Scientist: The target is an ABM domain-containing protein from Alphaproteobacteria.

Target sequence: MIVRTWMAYAKPDNARAYRDHLTAHVIPKLQKLHGFEGLELCSAQRGDLVELLVISRWESMDAVKAFAGPKPERAVVEPGAQAVLEEFDDVVFHYEVALDAPGA

Starting nanobody, numbered sequentially along the chain: QVQLVETGGGLVQTGGSLRLSCKASGRTSSIKGMGWFRQAPGKERDFVAKIRFILNSTTYADSVKGRFTISRDNASNMVYLLMNNLKPEDTAVYYCAAAISLRSIGEIPSTYDYWGQGTQVTVSS

Colleague: The structures and binding changes here all come from a computational model that assesses predicted interfaces, and none is measured.

Scientist: The first mutant changes the binder's I to Y at position 54, in CDR2. How does it fare?

Colleague: It is expected to be a weaker binder than the starting design. I54 rests against the target's Y9, L49, E86 and E87, whereas with tyrosine the model cannot place the binder reliably. A long aromatic side chain may be too much for that space. The starting design remains the parent sequence.

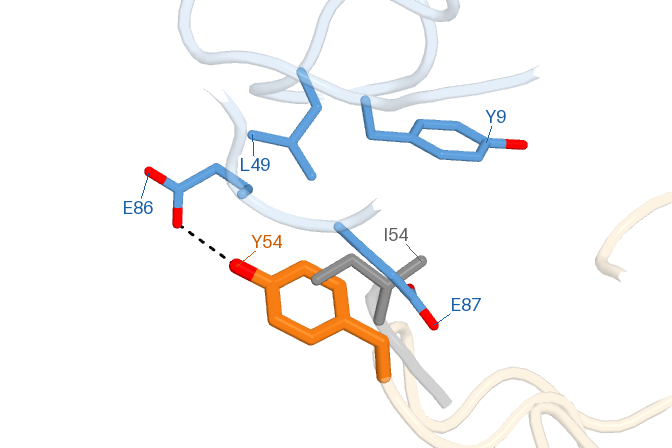
I to Y at binder position 54, with the old side chain in gray, the new one in orange and the target's Y9, L49, E86 and E87 in blue. Throughout, dashed lines are the polar contacts of just the one model drawn; the text goes by what most predictions agree on, which may be fewer bonds.

Scientist: What about R to A at position 52, also in CDR2?

Colleague: That is expected to give a stronger binder, and it becomes the parent sequence. The arginine only grazes the target's Y9, and alanine makes no lasting contact. Elsewhere, the binder's R103 settles against the target's T5 and bonds to its backbone, giving up a hydrogen bond to Y95, while the binder's I54 leaves the target's E87. Removing a long, charged side chain that does little may let the loops sit better, though the contacts don't establish that.

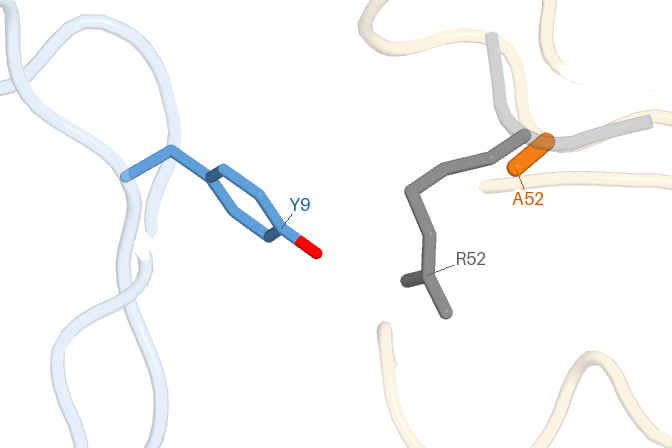
R to A at binder position 52, beside the target's Y9.

Scientist: In CDR3, what does R to I at position 103 do?

Colleague: The prediction is a much weaker binder, so the parent sequence stays. R103 hydrogen-bonds to the side chain and backbone of the target's T5, and lies against T5, M7 and F93. With isoleucine, no trustworthy arrangement emerges. Arginine offers a long nonpolar stem and a tip that donates hydrogen bonds, and a short, branched hydrocarbon probably cannot stand in for that combination.

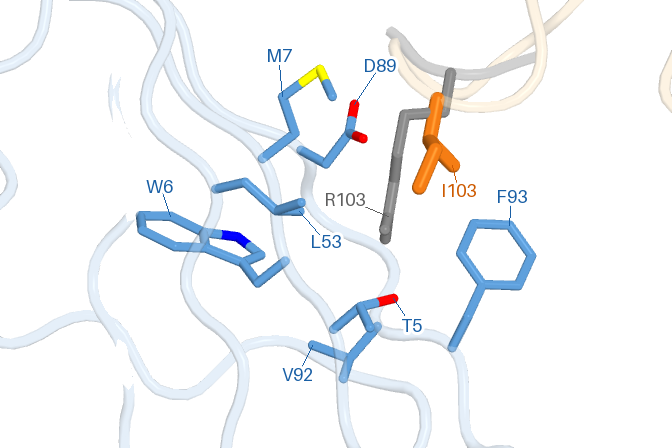
R to I at binder position 103, among target residues including T5, M7 and F93.

Scientist: And S to N at position 101, in the same loop?

Colleague: This mutant is expected to bind more weakly and is not kept. Serine hydrogen-bonds to the target's D89 and touches F93, while asparagine does neither and leans on V91. The binder's K32 and R103 also lose their bonds to the target's backbone, at F88 and T5 respectively, although R103 regains Y95. The larger side chain seems to nudge its surroundings out of place.

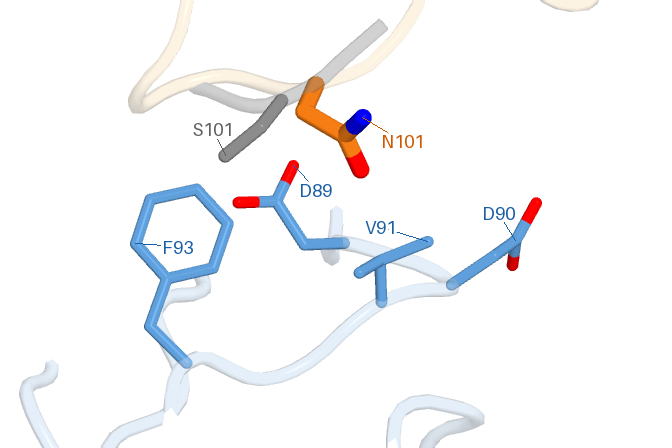
S to N at binder position 101, with the target's D89, D90, V91 and F93.

Scientist: How about L to F at position 102, between those two?

Colleague: A stronger binder is expected, and this is the new parent sequence. Phenylalanine keeps leucine's contacts with the target's M7, Y9, E87, F88 and D89, including a backbone hydrogen bond to D89. Since the partners are unchanged, my inference is that the flat ring fills this partly aromatic patch more fully. There are shifts elsewhere too: the binder's I54 returns to the target's E87, the binder's K32 no longer presses against E87, and the binder's R27 comes near the target's similarly charged R74.

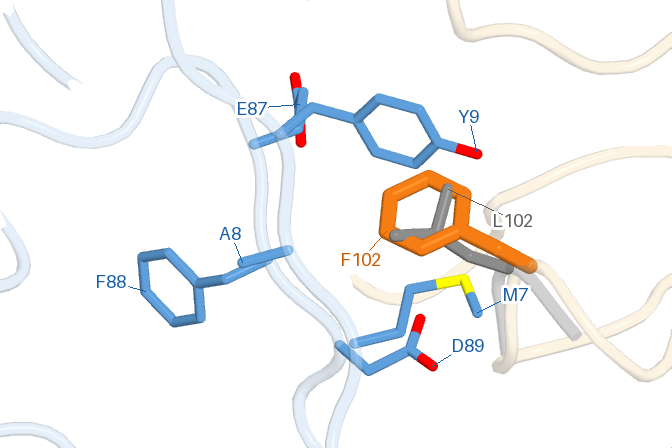
L to F at binder position 102, with target residues including M7, Y9, F88 and D89.

Scientist: Take two CDR3 edits together: I to F at position 100 and S to D at position 101.

Colleague: The pair is expected to make a far weaker binder, so neither carries forward. I100 sits against the target's V91, but phenylalanine there only brushes D89. Aspartate at 101 touches the target's D89, V91 and F93, replacing serine's hydrogen bond to D89 with a close meeting of negative charges. Repulsion is plausible, but its cost cannot be separated from the change at 100.

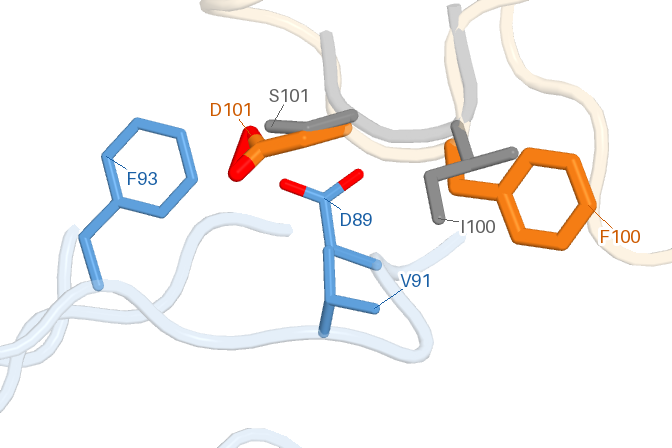
I to F at binder position 100 and S to D at 101, with the target's D89, V91 and F93.

Scientist: What if I to T at position 100 comes with R to H at position 103?

Colleague: Predicted binding falls sharply, and the parent sequence is retained. Threonine only skims the target's D89 and V91, where isoleucine rested on V91. Histidine keeps the contact with the target's F93, but loses M7 and the hydrogen bonds to T5. It probably lacks arginine's reach, though either edit could contribute to the loss.

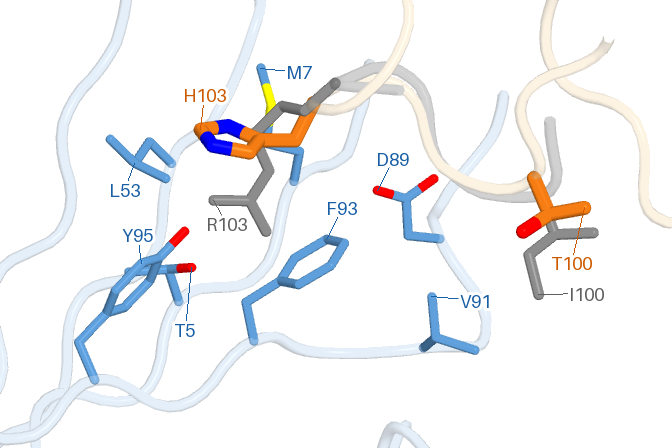
I to T at binder position 100 and R to H at 103, with target residues including T5, M7, V91 and F93.

Scientist: What happens with S to A at position 101?

Colleague: It is expected to bind about as well as the parent sequence, which stays in place. Alanine still touches the target's F93 but cannot hydrogen-bond to D89. Meanwhile, the binder's R103 gains a bond to the target's Y95 and loosens its contact with T5 and M7. Set beside the asparagine mutant, this suggests that small size matters more here than serine's hydroxyl.

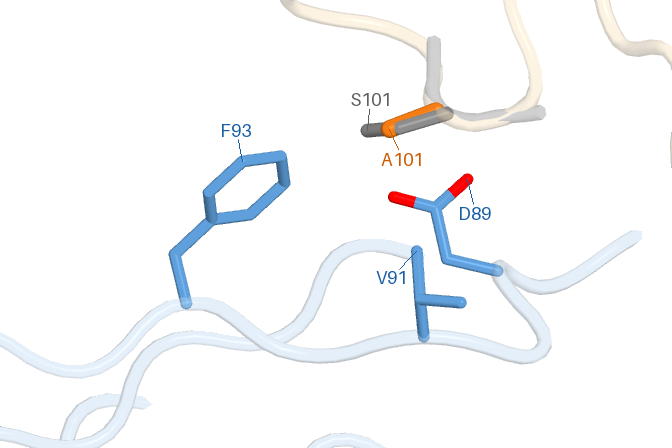
S to A at binder position 101, with the target's D89, V91 and F93.

Scientist: And F to T at position 102?

Colleague: We would expect a weaker binder, so phenylalanine stays. Threonine retains the target's Y9 and D89, and adds a hydrogen bond to D89 alongside the backbone one. However, it loses M7, E87 and F88. The added polar contact apparently does not repay the loss of the ring's broad surface.

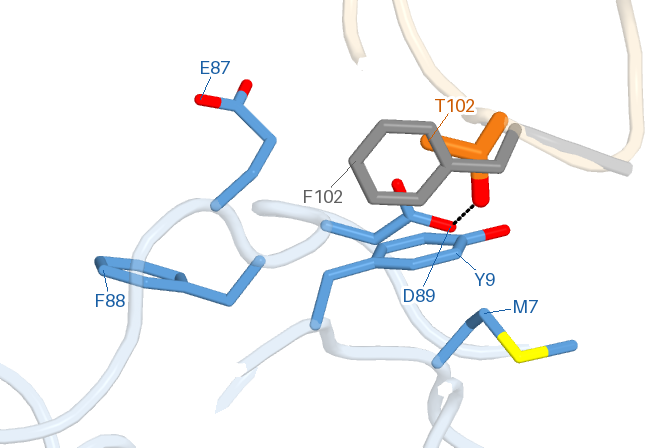
F to T at binder position 102, with the target's M7, Y9, E87, F88 and D89.

Scientist: What does the model make of R to E at position 103?

Colleague: It predicts a much weaker binder, and the edit is dropped. Arginine's contacts with the target's T5, M7 and F93 give way to a complex the model cannot settle on. Glutamate is shorter and cannot donate the same hydrogen bonds. Its negative charge may also be unwelcome near the target's D89, although charge alone would not explain the isoleucine result.

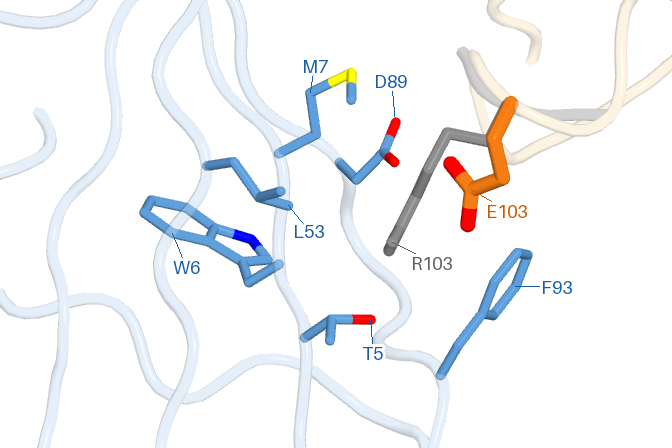
R to E at binder position 103, laid onto the parent sequence's pose, with target residues including T5, M7, D89 and F93.

Scientist: Suppose K to Y at position 32, in CDR1, is combined with S to F at position 101.

Colleague: That mutant is expected to be far weaker as a binder and is set aside. In the parent sequence, K32 forms a salt bridge with the target's E87 and a hydrogen bond to the backbone of F88, while S101 meets D89 and F93. The mutant has no dependable placement. Tyrosine removes the positive charge and phenylalanine may crowd position 101, but the blame cannot be divided.

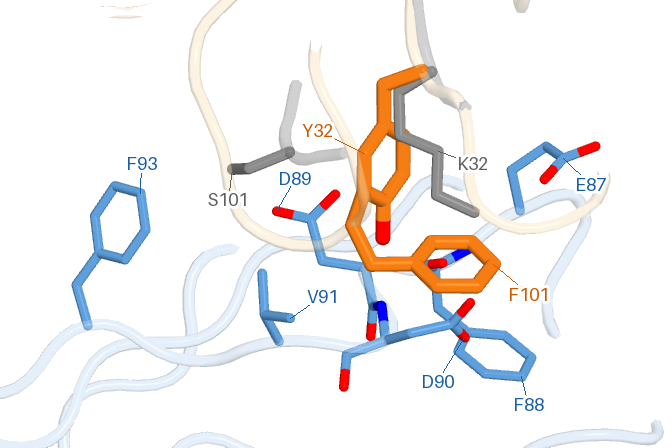
K to Y at binder position 32 and S to F at 101, laid onto the parent sequence's pose, with target residues including E87, F88, D89 and F93.

Scientist: How does F to W at position 102 compare?

Colleague: A large drop in binding is predicted, leaving the parent sequence unchanged. Tryptophan keeps the target's M7, Y9, E87 and D89, along with the backbone hydrogen bond, and makes another bond to D89. It loses F88, though. The double ring may be too large to sit as phenylalanine does, but these modest contact changes hardly account for the size of the drop.

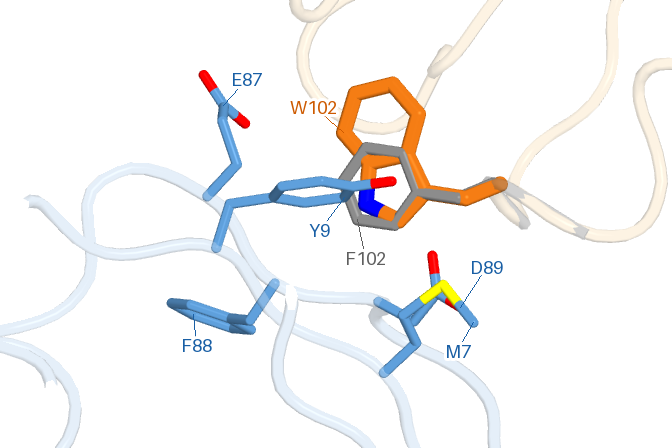
F to W at binder position 102, with the target's M7, Y9, E87, F88 and D89.

Scientist: And S to R at position 101?

Colleague: It is expected to be a much weaker binder, so it is not adopted. Serine fits against the target's D89 and F93, whereas arginine leaves the binder's position uncertain. A positive charge could in principle pair with D89, but there is probably no room for so long a side chain.

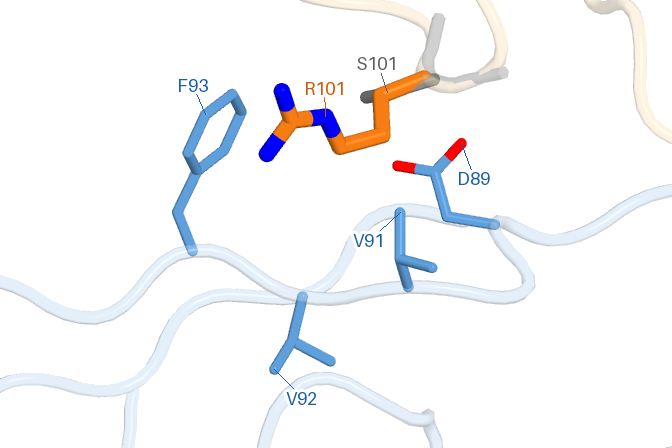
S to R at binder position 101, with the target's D89, V91, V92 and F93.

Scientist: What about I to D at position 100 together with R to L at position 103?

Colleague: Together they are expected to weaken binding greatly, and both are discarded. No reliable complex is predicted. Aspartate puts a charge where isoleucine met the target's nonpolar V91, and leucine cannot make arginine's side-chain hydrogen bonds at the target's T5. This fits the other substitutions at 103, but says little about position 100 by itself.

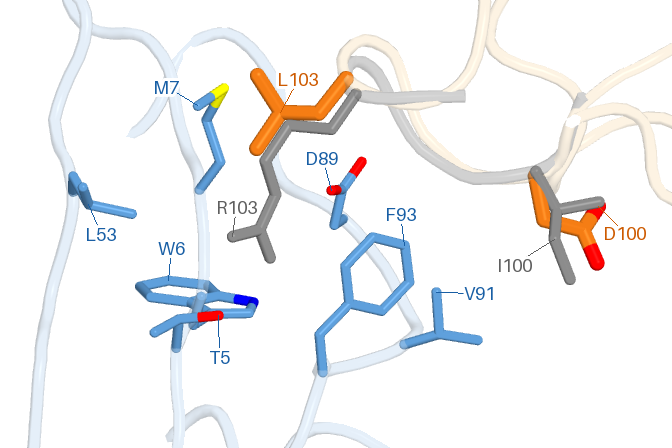
I to D at binder position 100 and R to L at 103, laid onto the parent sequence's pose, with target residues including T5, M7, V91 and F93.

Scientist: What comes of F to I at position 102?

Colleague: A far weaker binder is expected, and phenylalanine again stays. Isoleucine holds the target's M7, Y9 and D89 and the backbone bond, but misses E87 and F88. New contacts from the binder's K32 to the target's E87, and from its I54 to the target's E86, do not compensate. Leucine reached F88, so shape seems to matter as well as hydrophobicity. The contacts don't explain why isoleucine fares worse than threonine.

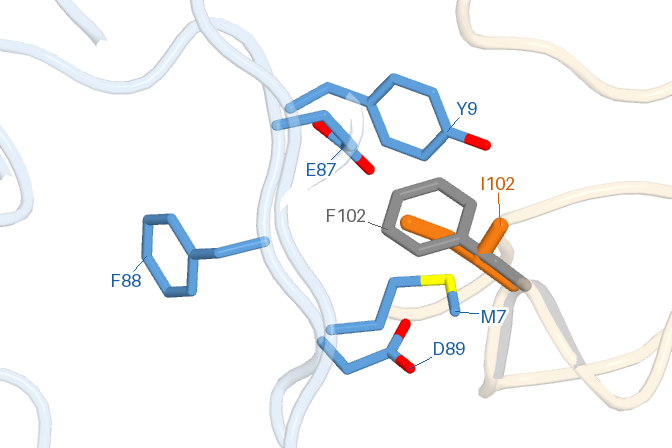
F to I at binder position 102, with the target's M7, Y9, E87, F88 and D89.

Scientist: Back in CDR2, what about L to A at position 55?

Colleague: The model expects a weaker binder, so leucine is kept. It lies against the target's R46 and L49, while alanine has no persistent partner. The binder's F102 also loses its close fit against the target's M7 and D89. Leucine may therefore both supply nonpolar contact and help steady the binder.

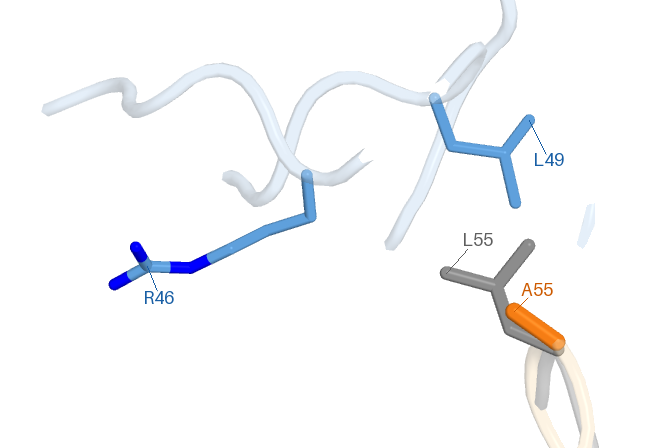
L to A at binder position 55, with the target's R46 and L49.

Scientist: And S to T at position 30, in CDR1?

Colleague: Expected binding is essentially unchanged, and the parent sequence keeps its serine. Both side chains only graze the target's D90. At the rim of the interface, an extra methyl group seems to have little to gain or disturb.

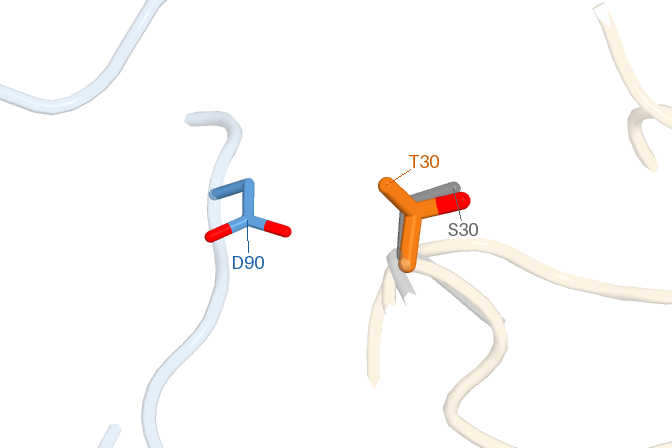
S to T at binder position 30, beside the target's D90.

Scientist: What about I to V at position 54 with S to A at position 101?

Colleague: This mutant is expected to be a stronger binder and becomes the parent sequence, carrying both edits. Valine keeps the target's Y9 and E87 but releases L49, and the binder's L55 now reaches Y9. Alanine keeps the target's F93 without the bond to D89. The binder's R103 trades its bond to the target's T5 backbone for one to Y95, and the binder's R27 moves away from the target's R74. Alanine alone made little difference on the same parent sequence, which points to valine or the combination. A smaller side chain at 54 may let CDR2 settle better.

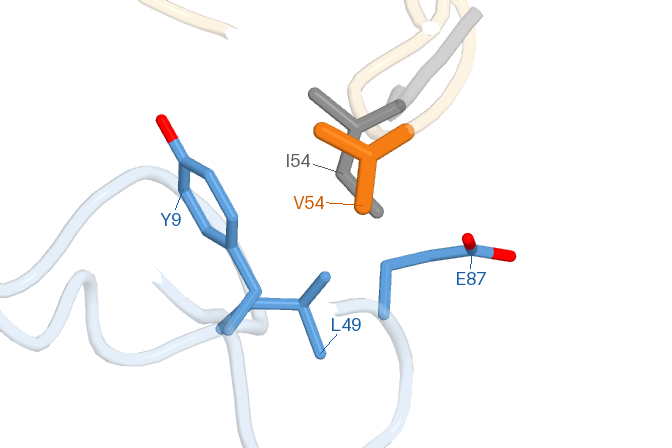
I to V at binder position 54, with the target's Y9, L49 and E87.

Scientist: From there, what does F to E at position 102 do?

Colleague: It is expected to produce a much weaker binder and is not carried forward. Glutamate keeps the target's M7 and Y9 and the backbone bond to D89, but loses E87 and F88. It also brings a negative charge close to D89, so lost surface and repulsion probably both contribute.

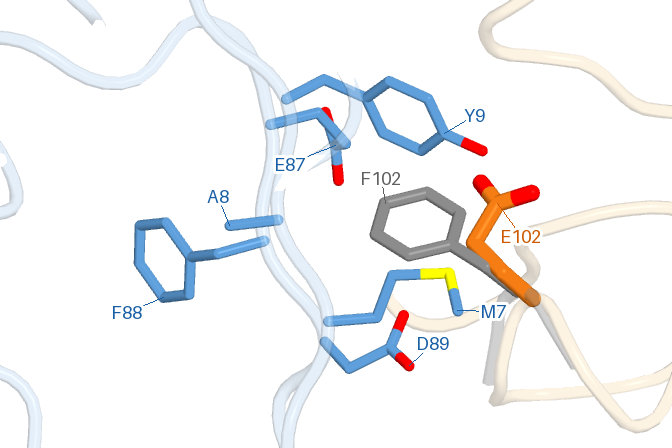
F to E at binder position 102, with target residues including M7, Y9, F88 and D89.

Scientist: Which design comes out best overall?

Colleague: The one with R to A at position 52, I to V at 54, S to A at 101 and L to F at 102. It is expected to be a far stronger binder than the start, with moderate confidence in its modelled interface.

Final sequence: QVQLVETGGGLVQTGGSLRLSCKASGRTSSIKGMGWFRQAPGKERDFVAKIAFVLNSTTYADSVKGRFTISRDNASNMVYLLMNNLKPEDTAVYYCAAAIAFRSIGEIPSTYDYWGQGTQVTVSS

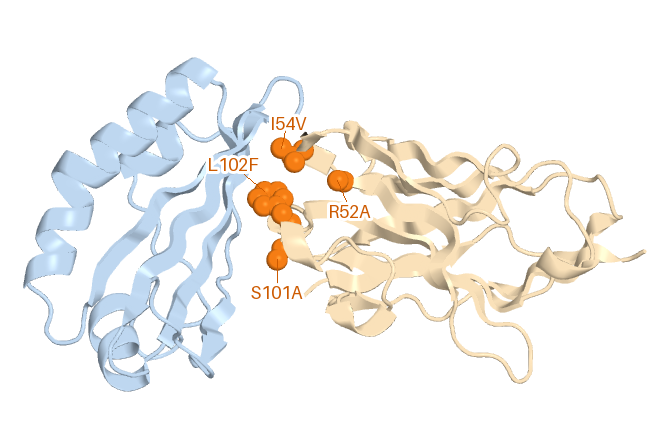
The whole final complex, with the target in pale blue, the binder in pale orange and side chains that differ from the start as orange spheres.

Scientist: So what does this target want from a binder?

Colleague: The predictions favor a CDR3 fitted to the target's strands and the adjoining D89. Binder position 102 does best with phenylalanine, covering the target's M7, Y9, E87 and F88 while its backbone bonds to D89. Position 103 favors arginine, which hydrogen-bonds to the target's T5 and Y95 and rests on F93. Position 101 should stay small, as alanine or serine.

In CDR2, the predictions favor alanine over arginine at 52, a compact nonpolar residue at 54, and leucine at 55 against the target's Y9, R46 and L49. The binder's K32, paired with the target's E87, and its I100 look worth keeping, though neither was changed alone.

They disfavor bulk at 54 or 101, negative charge near the target's D89, and replacing R103. At 102, they argue against tryptophan, isoleucine and polar side chains, even when these add a hydrogen bond.